# A minibinder on the helical face of a BFD-like domain

The surface covered by this binder combined the nonpolar side chains of the target's N-terminal helix, the loop that follows, and a charged stretch of its C-terminal helix. The target was a BFD-like [2Fe-2S]-binding domain-containing protein from Bacillota, possibly just one domain of it, and the binder was a helical protein of 91 residues.

Target sequence: MDKNIDIMDKLTKVCICTGISRATIKKAIKNGAKTLQEVQKATGAGSGSCKGNRCTHKIEELLKEQ

Starting binder: SEEEEEELAEEIAKSPEFEEMLNLILEMFKKERERDKKFDRLVEIFERIRRGGYRRELEELKRLVEKEEFEEYGDMIKFFIRALELRIKRQ

The two are predicted to dock like this:
């Protein structure tokens, strides 16, 4: 596993309002989440005051990569 | 932990690990730039770092983090700043 990618994923936020990291999203996808809604339910991403406007695109990109 | 991050920053400060991380960061910000032109700024700073710049570039990155202009990436940029500082010390 590439340590550079791992630390970048851990330190990069997908959702600012909830603080959900790129690493957390990737873990949910690895564990079987296949849709935006499944990822949001598993992680809590997009549940804050920002209503997920910026993070949905990033989550969808990560779902495509899987 | 903070100690684990410091140890990893020291490891990354070594070439070629530093160059590999810099390239990964640039690829990420170039992708972000396709959706949001404010990332032109970050791409320009990191390209200057890839070409050997560090003094002005460190100041610019520290100000960006302090002003929270790129909140998704603040912790990652802080980590990279530390790795760059350690790299400069090794030279």
């Amino acid at each position: 596993m590439d340590k550079n990618i791992d630390i970048m994923d851990k330190l990069t936020k997908v959702c600012i309002c909830t603080g959900i990291s790129r690493a957390t999203i990737k873990k949910a996808i690895k564990n079987g989440a296949k849709t935006l809604q499944e990822v949001q339910k598993a992680t809590g991403a997009g549940s804050g005051s920002c209503k997920g406007n910026r993070c949905t695109h990033k989550i969808e990109e990560l779902l495509k990569e899987q | 932990s903070e100690e684990e991050e410091e140890e990893l920053a020291e490891e990354i400060a070594k070439s070629p690990e530093f160059e590999e991380m810099l390239n990964l960061i640039l690829e990420m910000f170039k992708k972000e730039r396709e959706r949001d032109k404010k990332f032109d700024r970050l791409v320009e700073i990191f390209e200057r770092i890839r070409r050997g710049g560090y003094r002005r570039e460190l100041e610019e990155l520290k100000r960006l983090v302090e002003k929270e202009e790129f909140e998704e990436y603040g912790d990652m940029i802080k980590f990279f700043i530390r790795a760059l500082e350690l790299r400069i010390k090794r030279q």

Structures and effects were computed rather than measured, with each effect resting on how a structure prediction model rated the interface. Every mutant was built from and compared with the parent sequence, meaning the best design up to that point. All swaps were in the binder.

## The N-terminal helix and its adjoining loop

Swapping L to G at position 24 was predicted to weaken binding. In the binder's second helix, L24 had rested against target M8. Glycine made no steady contact, and binder M28 also left M8, although binder M76 reached it. Lost nonpolar packing was a likely cause, perhaps compounded by glycine's poor fit in helices.

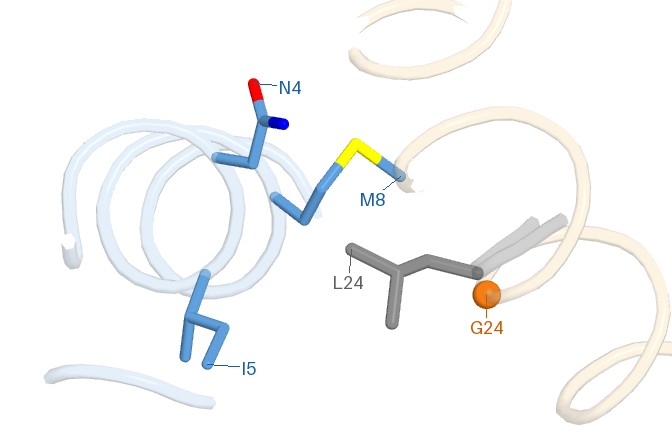
L to G at position 24 near target N4, I5 and M8, with the old side chain gray, the new one orange and target residues blue. Here and below, any dashes link polar atoms that lie close in one sampled model; the discussion ignores those that don't recur across predictions.

With D to Q at position 75 and F to H at position 79, predicted affinity fell sharply. In the binder's fifth helix, D75 had touched target L11 and formed a salt bridge with K13, while F79 had covered target I7 and L11. The mutant could not be placed reliably on the target. Losing either the charge pair or the nonpolar ring might have been responsible.

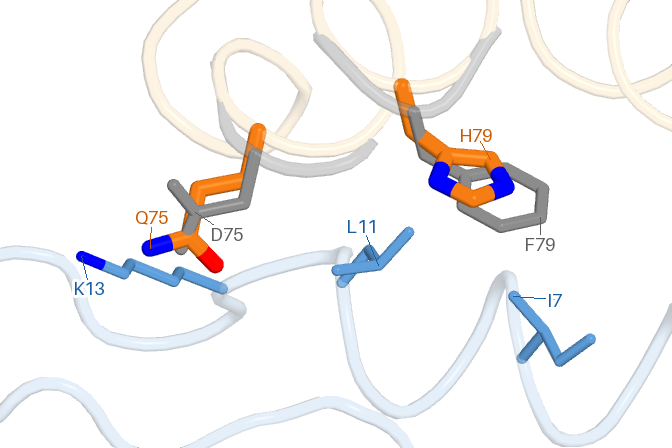
D to Q at position 75 and F to H at position 79, with target I7, L11 and K13.

The pair K to R at position 38 and E to R at position 71 was predicted to be tolerated, with no gain to carry forward. K38, in the binder's third helix, had sat near the like charge of target R54, whereas R38 had no steady partner. In a binder loop, R71 lay against target I16 just as E71 had, suggesting that this contact did not depend on charge.

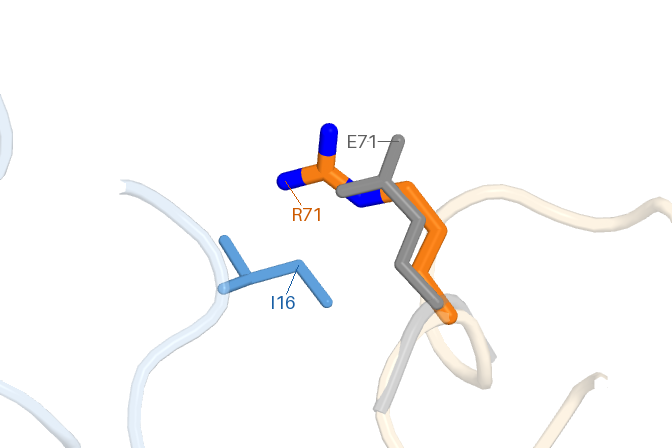
E to R at position 71, beside target I16.

## The charged helix and the nearby nonpolar patch

Changing E to L at position 32 was expected to hurt badly. From the binder's second helix, E32 had formed a salt bridge with target K58. Leucine cannot pair with a charge and found no lasting contact. Extra packing elsewhere, on target I7 and M8, apparently did not compensate.

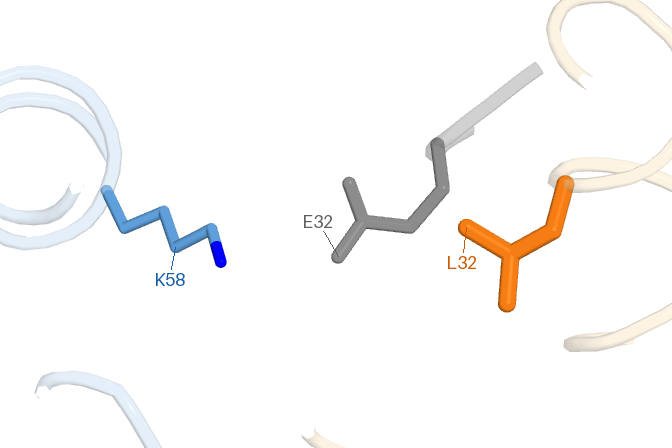
E to L at position 32, with target K58.

For E to K at position 20 together with M to Q at position 21, the predicted effect was negative. Position 20 merely went from grazing target N4 to grazing I5. Binder M21 had contacted target N4 and M8, but Q21 kept only M8, which binder L24 and M28 left as M76 and F79 moved in. A polar amide may have unsettled this nonpolar cluster, though the two swaps were not separated.

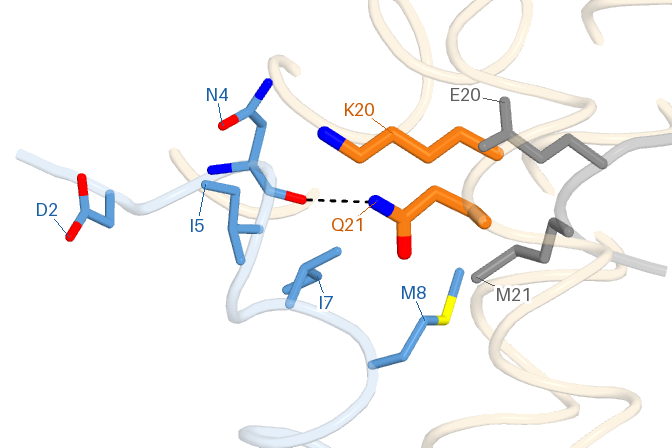
E to K at position 20 and M to Q at position 21, near target D2, N4, I5, I7 and M8.

Predicted affinity also fell with R to G at position 35 and E to Q at position 72. Glycine gave up the packing of binder R35 on target H57 and its salt bridge with E61. In the binder's loop, Q72 lost the salt bridges to target R54 and K58, but kept its contact with I16 and added a hydrogen bond to the K13 backbone. Either swap could have contributed.

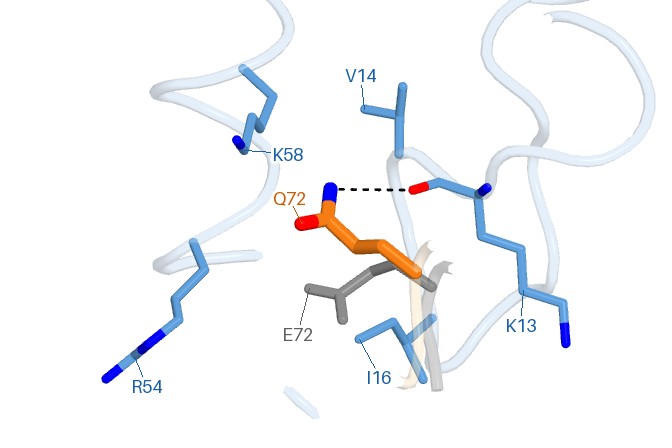
E to Q at position 72, with target K13, V14, I16, R54 and K58.

A single swap of E to Q at position 32 was predicted to be severely damaging. Glutamine has nearly the shape of glutamate without its charge, and it made no steady contact with target K58. The salt bridge to target R54 also passed from binder E72 to E71. Alongside the leucine mutant, this suggested that position 32 needed the negative charge itself.

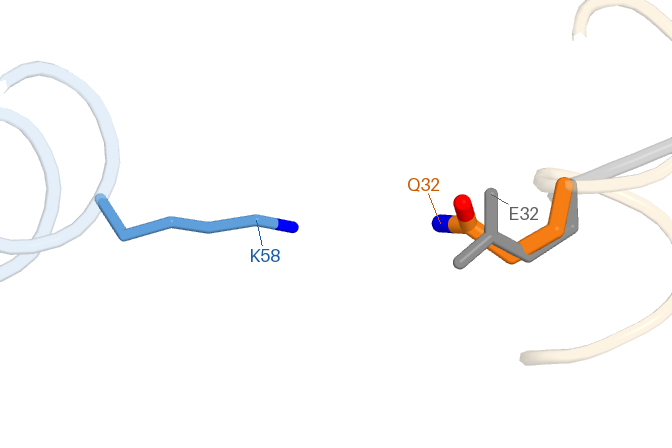
E to Q at position 32 near target K58, with the old binder laid onto the new pose.

Combining K to Q at position 31 with E to M at position 32 was predicted to weaken binding. The salt bridges from binder K31 to target E65 and from binder E32 to target K58 both disappeared. This again fit a need for an acid at 32, although the contacts did not explain why the drop was smaller than with leucine or glutamine.

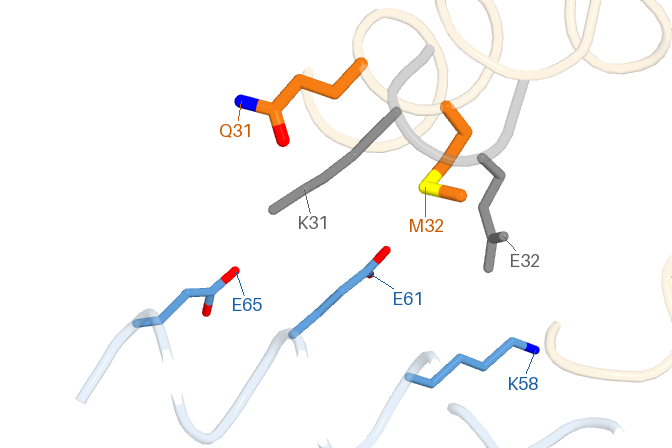
K to Q at position 31 and E to M at position 32, with target K58, E61 and E65.

The predicted effect of E to N at position 72 was neutral, and the parent sequence stayed. Asparagine lost the salt bridges to target R54 and K58, but preserved the backbone-to-backbone hydrogen bond with K13 and the packing on I16, and made further contacts with K13. The charge at 72 therefore seemed dispensable, which cast suspicion on G35 in the earlier pair without isolating it.

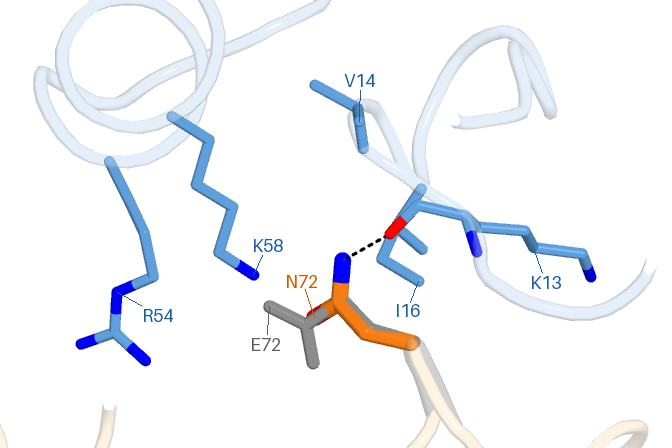
E to N at position 72, with target K13, V14, I16, R54 and K58.

## Around target M8 and the N-terminus

Replacing I with W at position 25 made predicted affinity fall steeply. Binder I25 had sat against target M8, and with tryptophan there the model gave no dependable arrangement of the complex. The large, rigid ring probably did not fit the space that isoleucine had filled.

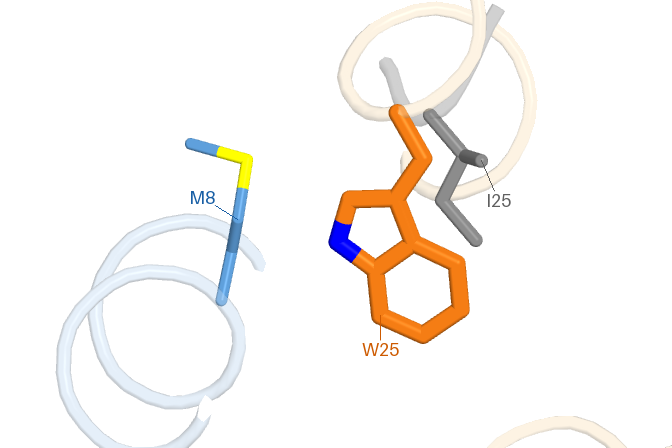
I to W at position 25, beside target M8.

Two swaps, M to L at position 21 and M to L at position 76, were together predicted to strengthen binding. Binder L21 retained the contacts with target N4 and M8. Where binder M76 had touched only target L11, L76 reached M8 too and formed a backbone hydrogen bond with L11. Binder Y73 also gained a hydrogen bond to target K58. Leucine, less flexible than methionine, may have seated the helices more snugly, but neither swap could be credited alone. This mutant became the parent sequence.

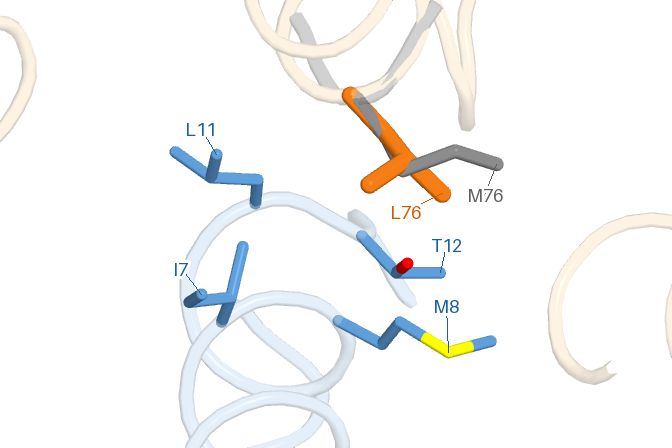
M to L at position 76, with target I7, M8, L11 and T12.

Changing D to A at position 40 left predicted affinity about the same, and the swap was not kept. This site in the binder's third helix had no steady target contact with either residue. Elsewhere, binder R35 lost touch with target H57 and binder E20 gained a hydrogen bond to the target's M1 backbone, with no apparent net effect.

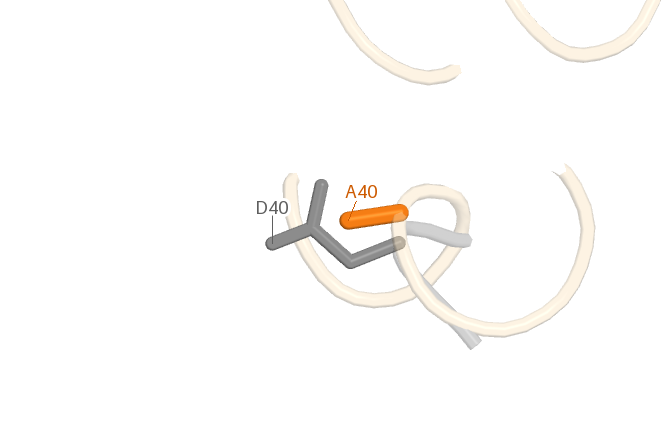
D to A at position 40, with no target residue close enough to be drawn.

The swap of E to R at position 20 was predicted to be advantageous. Binder E20 had hydrogen-bonded to target N4 but lay near the like charge of D2. Arginine formed a salt bridge with D2, while binder E17 took up a hydrogen bond to N4. Turning repulsion into attraction probably explained the gain; the earlier lysine, accompanied by Q21, had made no such bridge. R20 was carried into the new parent sequence.

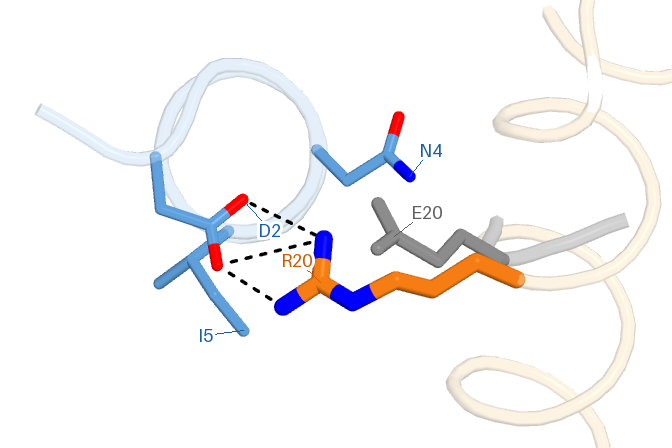
E to R at position 20, with target D2, N4 and I5.

Going from L to S at position 21 was expected to hurt. Serine hydrogen-bonded to target N4 but gave up leucine's packing on N4 and M8. Binder L24 also lost target I5, and binder M28 lost M8. As with glutamine, a polar residue here seemed to loosen its neighbors' packing.

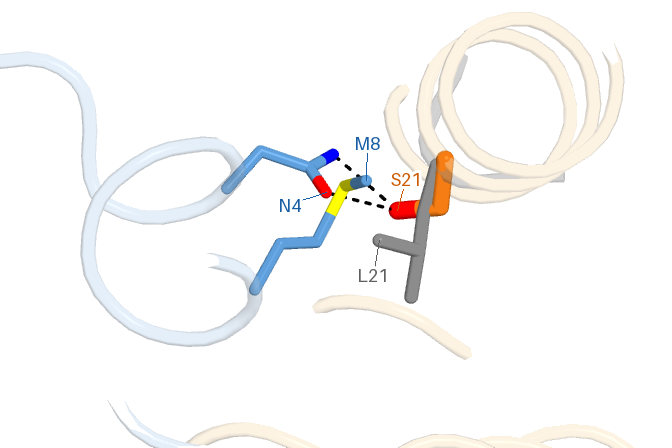
L to S at position 21, with target N4 and M8.

## The rim of the interface

A swap of R to H at position 35 was predicted to be tolerated and was not adopted. Histidine both hydrogen-bonded to and leaned on target H57, as arginine did in the parent sequence. It apparently supplied a polar, flat side chain that the earlier glycine could not.

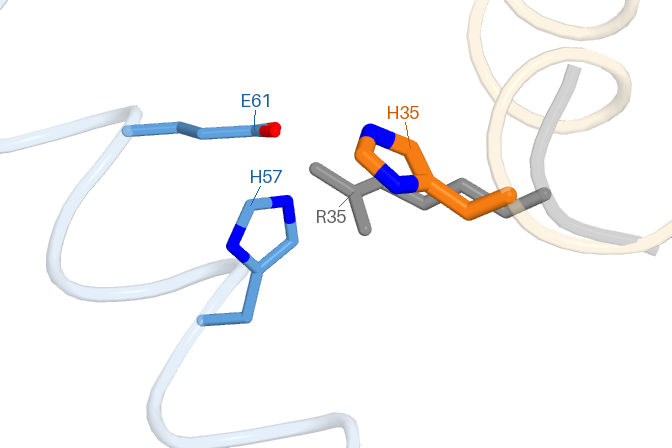
R to H at position 35, with target H57 and E61.

With E to D at position 11 and E to R at position 71, predicted affinity hardly moved, so the parent sequence stood. The shorter aspartate in the binder's first helix lost the salt bridge to target K3, and R71 still touched target I16. Binder E72 also lost its bridge to target K58. Neither charge pair appeared essential.

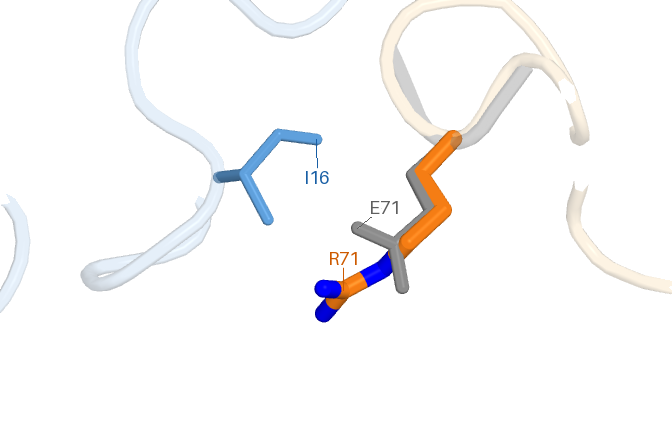
E to R at position 71, next to target I16.

The predicted effect was negative for R to N at position 20 combined with E to S at position 72. Binder N20 only brushed target D2 and N4, without a salt bridge. Binder S72 kept hydrogen bonds to the target's K13 backbone but lost the bridges to R54 and K58 and, unlike asparagine, the packing on I16. Losing R20 probably mattered, and the small serine may have added to the cost.

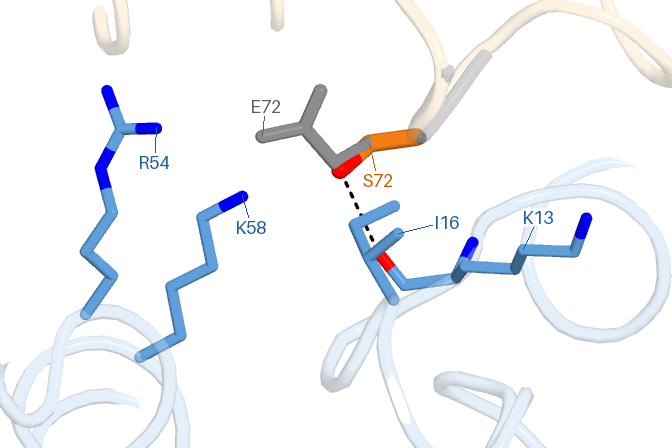
E to S at position 72, with target K13, I16, R54 and K58.

Changing E to A at position 71 had an essentially neutral predicted effect and was not retained. Even alanine reached target I16, and binder E72 gained packing on target K13. With acidic, basic and small side chains all accommodated, position 71 appeared permissive.

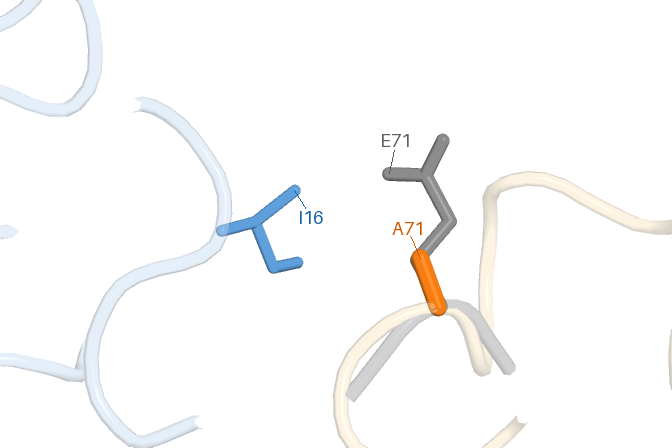
E to A at position 71, beside target I16.

## What this target wanted from a binder

The best design carried three swaps: E to R at position 20, M to L at position 21 and M to L at position 76. Its predicted binding was much stronger than that of the starting binder, and its interface was modelled with confidence.

Final binder: SEEEEEELAEEIAKSPEFERLLNLILEMFKKERERDKKFDRLVEIFERIRRGGYRRELEELKRLVEKEEFEEYGDLIKFFIRALELRIKRQ

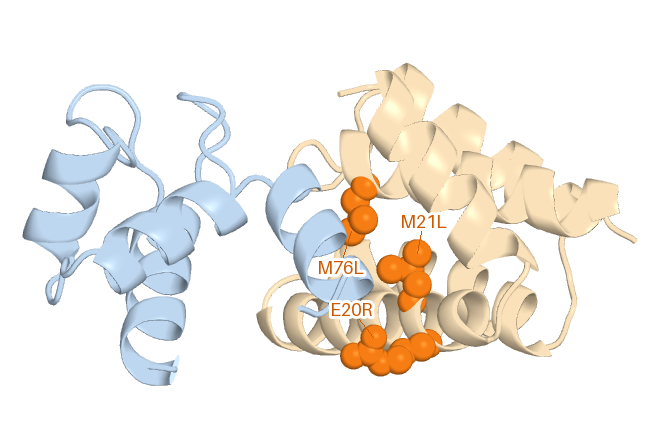
The whole final complex, with the target pale blue, the binder pale orange and the side chains that differ from the start as orange spheres.

The predictions favored nonpolar cover for target I7, M8 and L11, supplied by binder L21, L24, I25, M28, L76 and F79. The leucines at 21 and 76 were favored as a pair. Polar residues at 21, glycine at 24 and tryptophan at 25 were all disfavored, as was replacing D75 and F79 together with neutral polar residues.

Around that patch, the predictions favored two charges in particular: glutamate at binder position 32 facing target K58, and arginine at position 20 facing target D2. Other salt bridges, from binder positions 11 and 72, appeared optional. Position 72 accepted glutamate or asparagine, both of which held the target's K13 backbone and touched I16, while position 35 accepted arginine or histidine against target H57. Serine at 72 and glycine at 35 called for caution, though each was seen only alongside another swap. Positions 38, 40 and 71 tolerated the changes tried, with no predicted gain.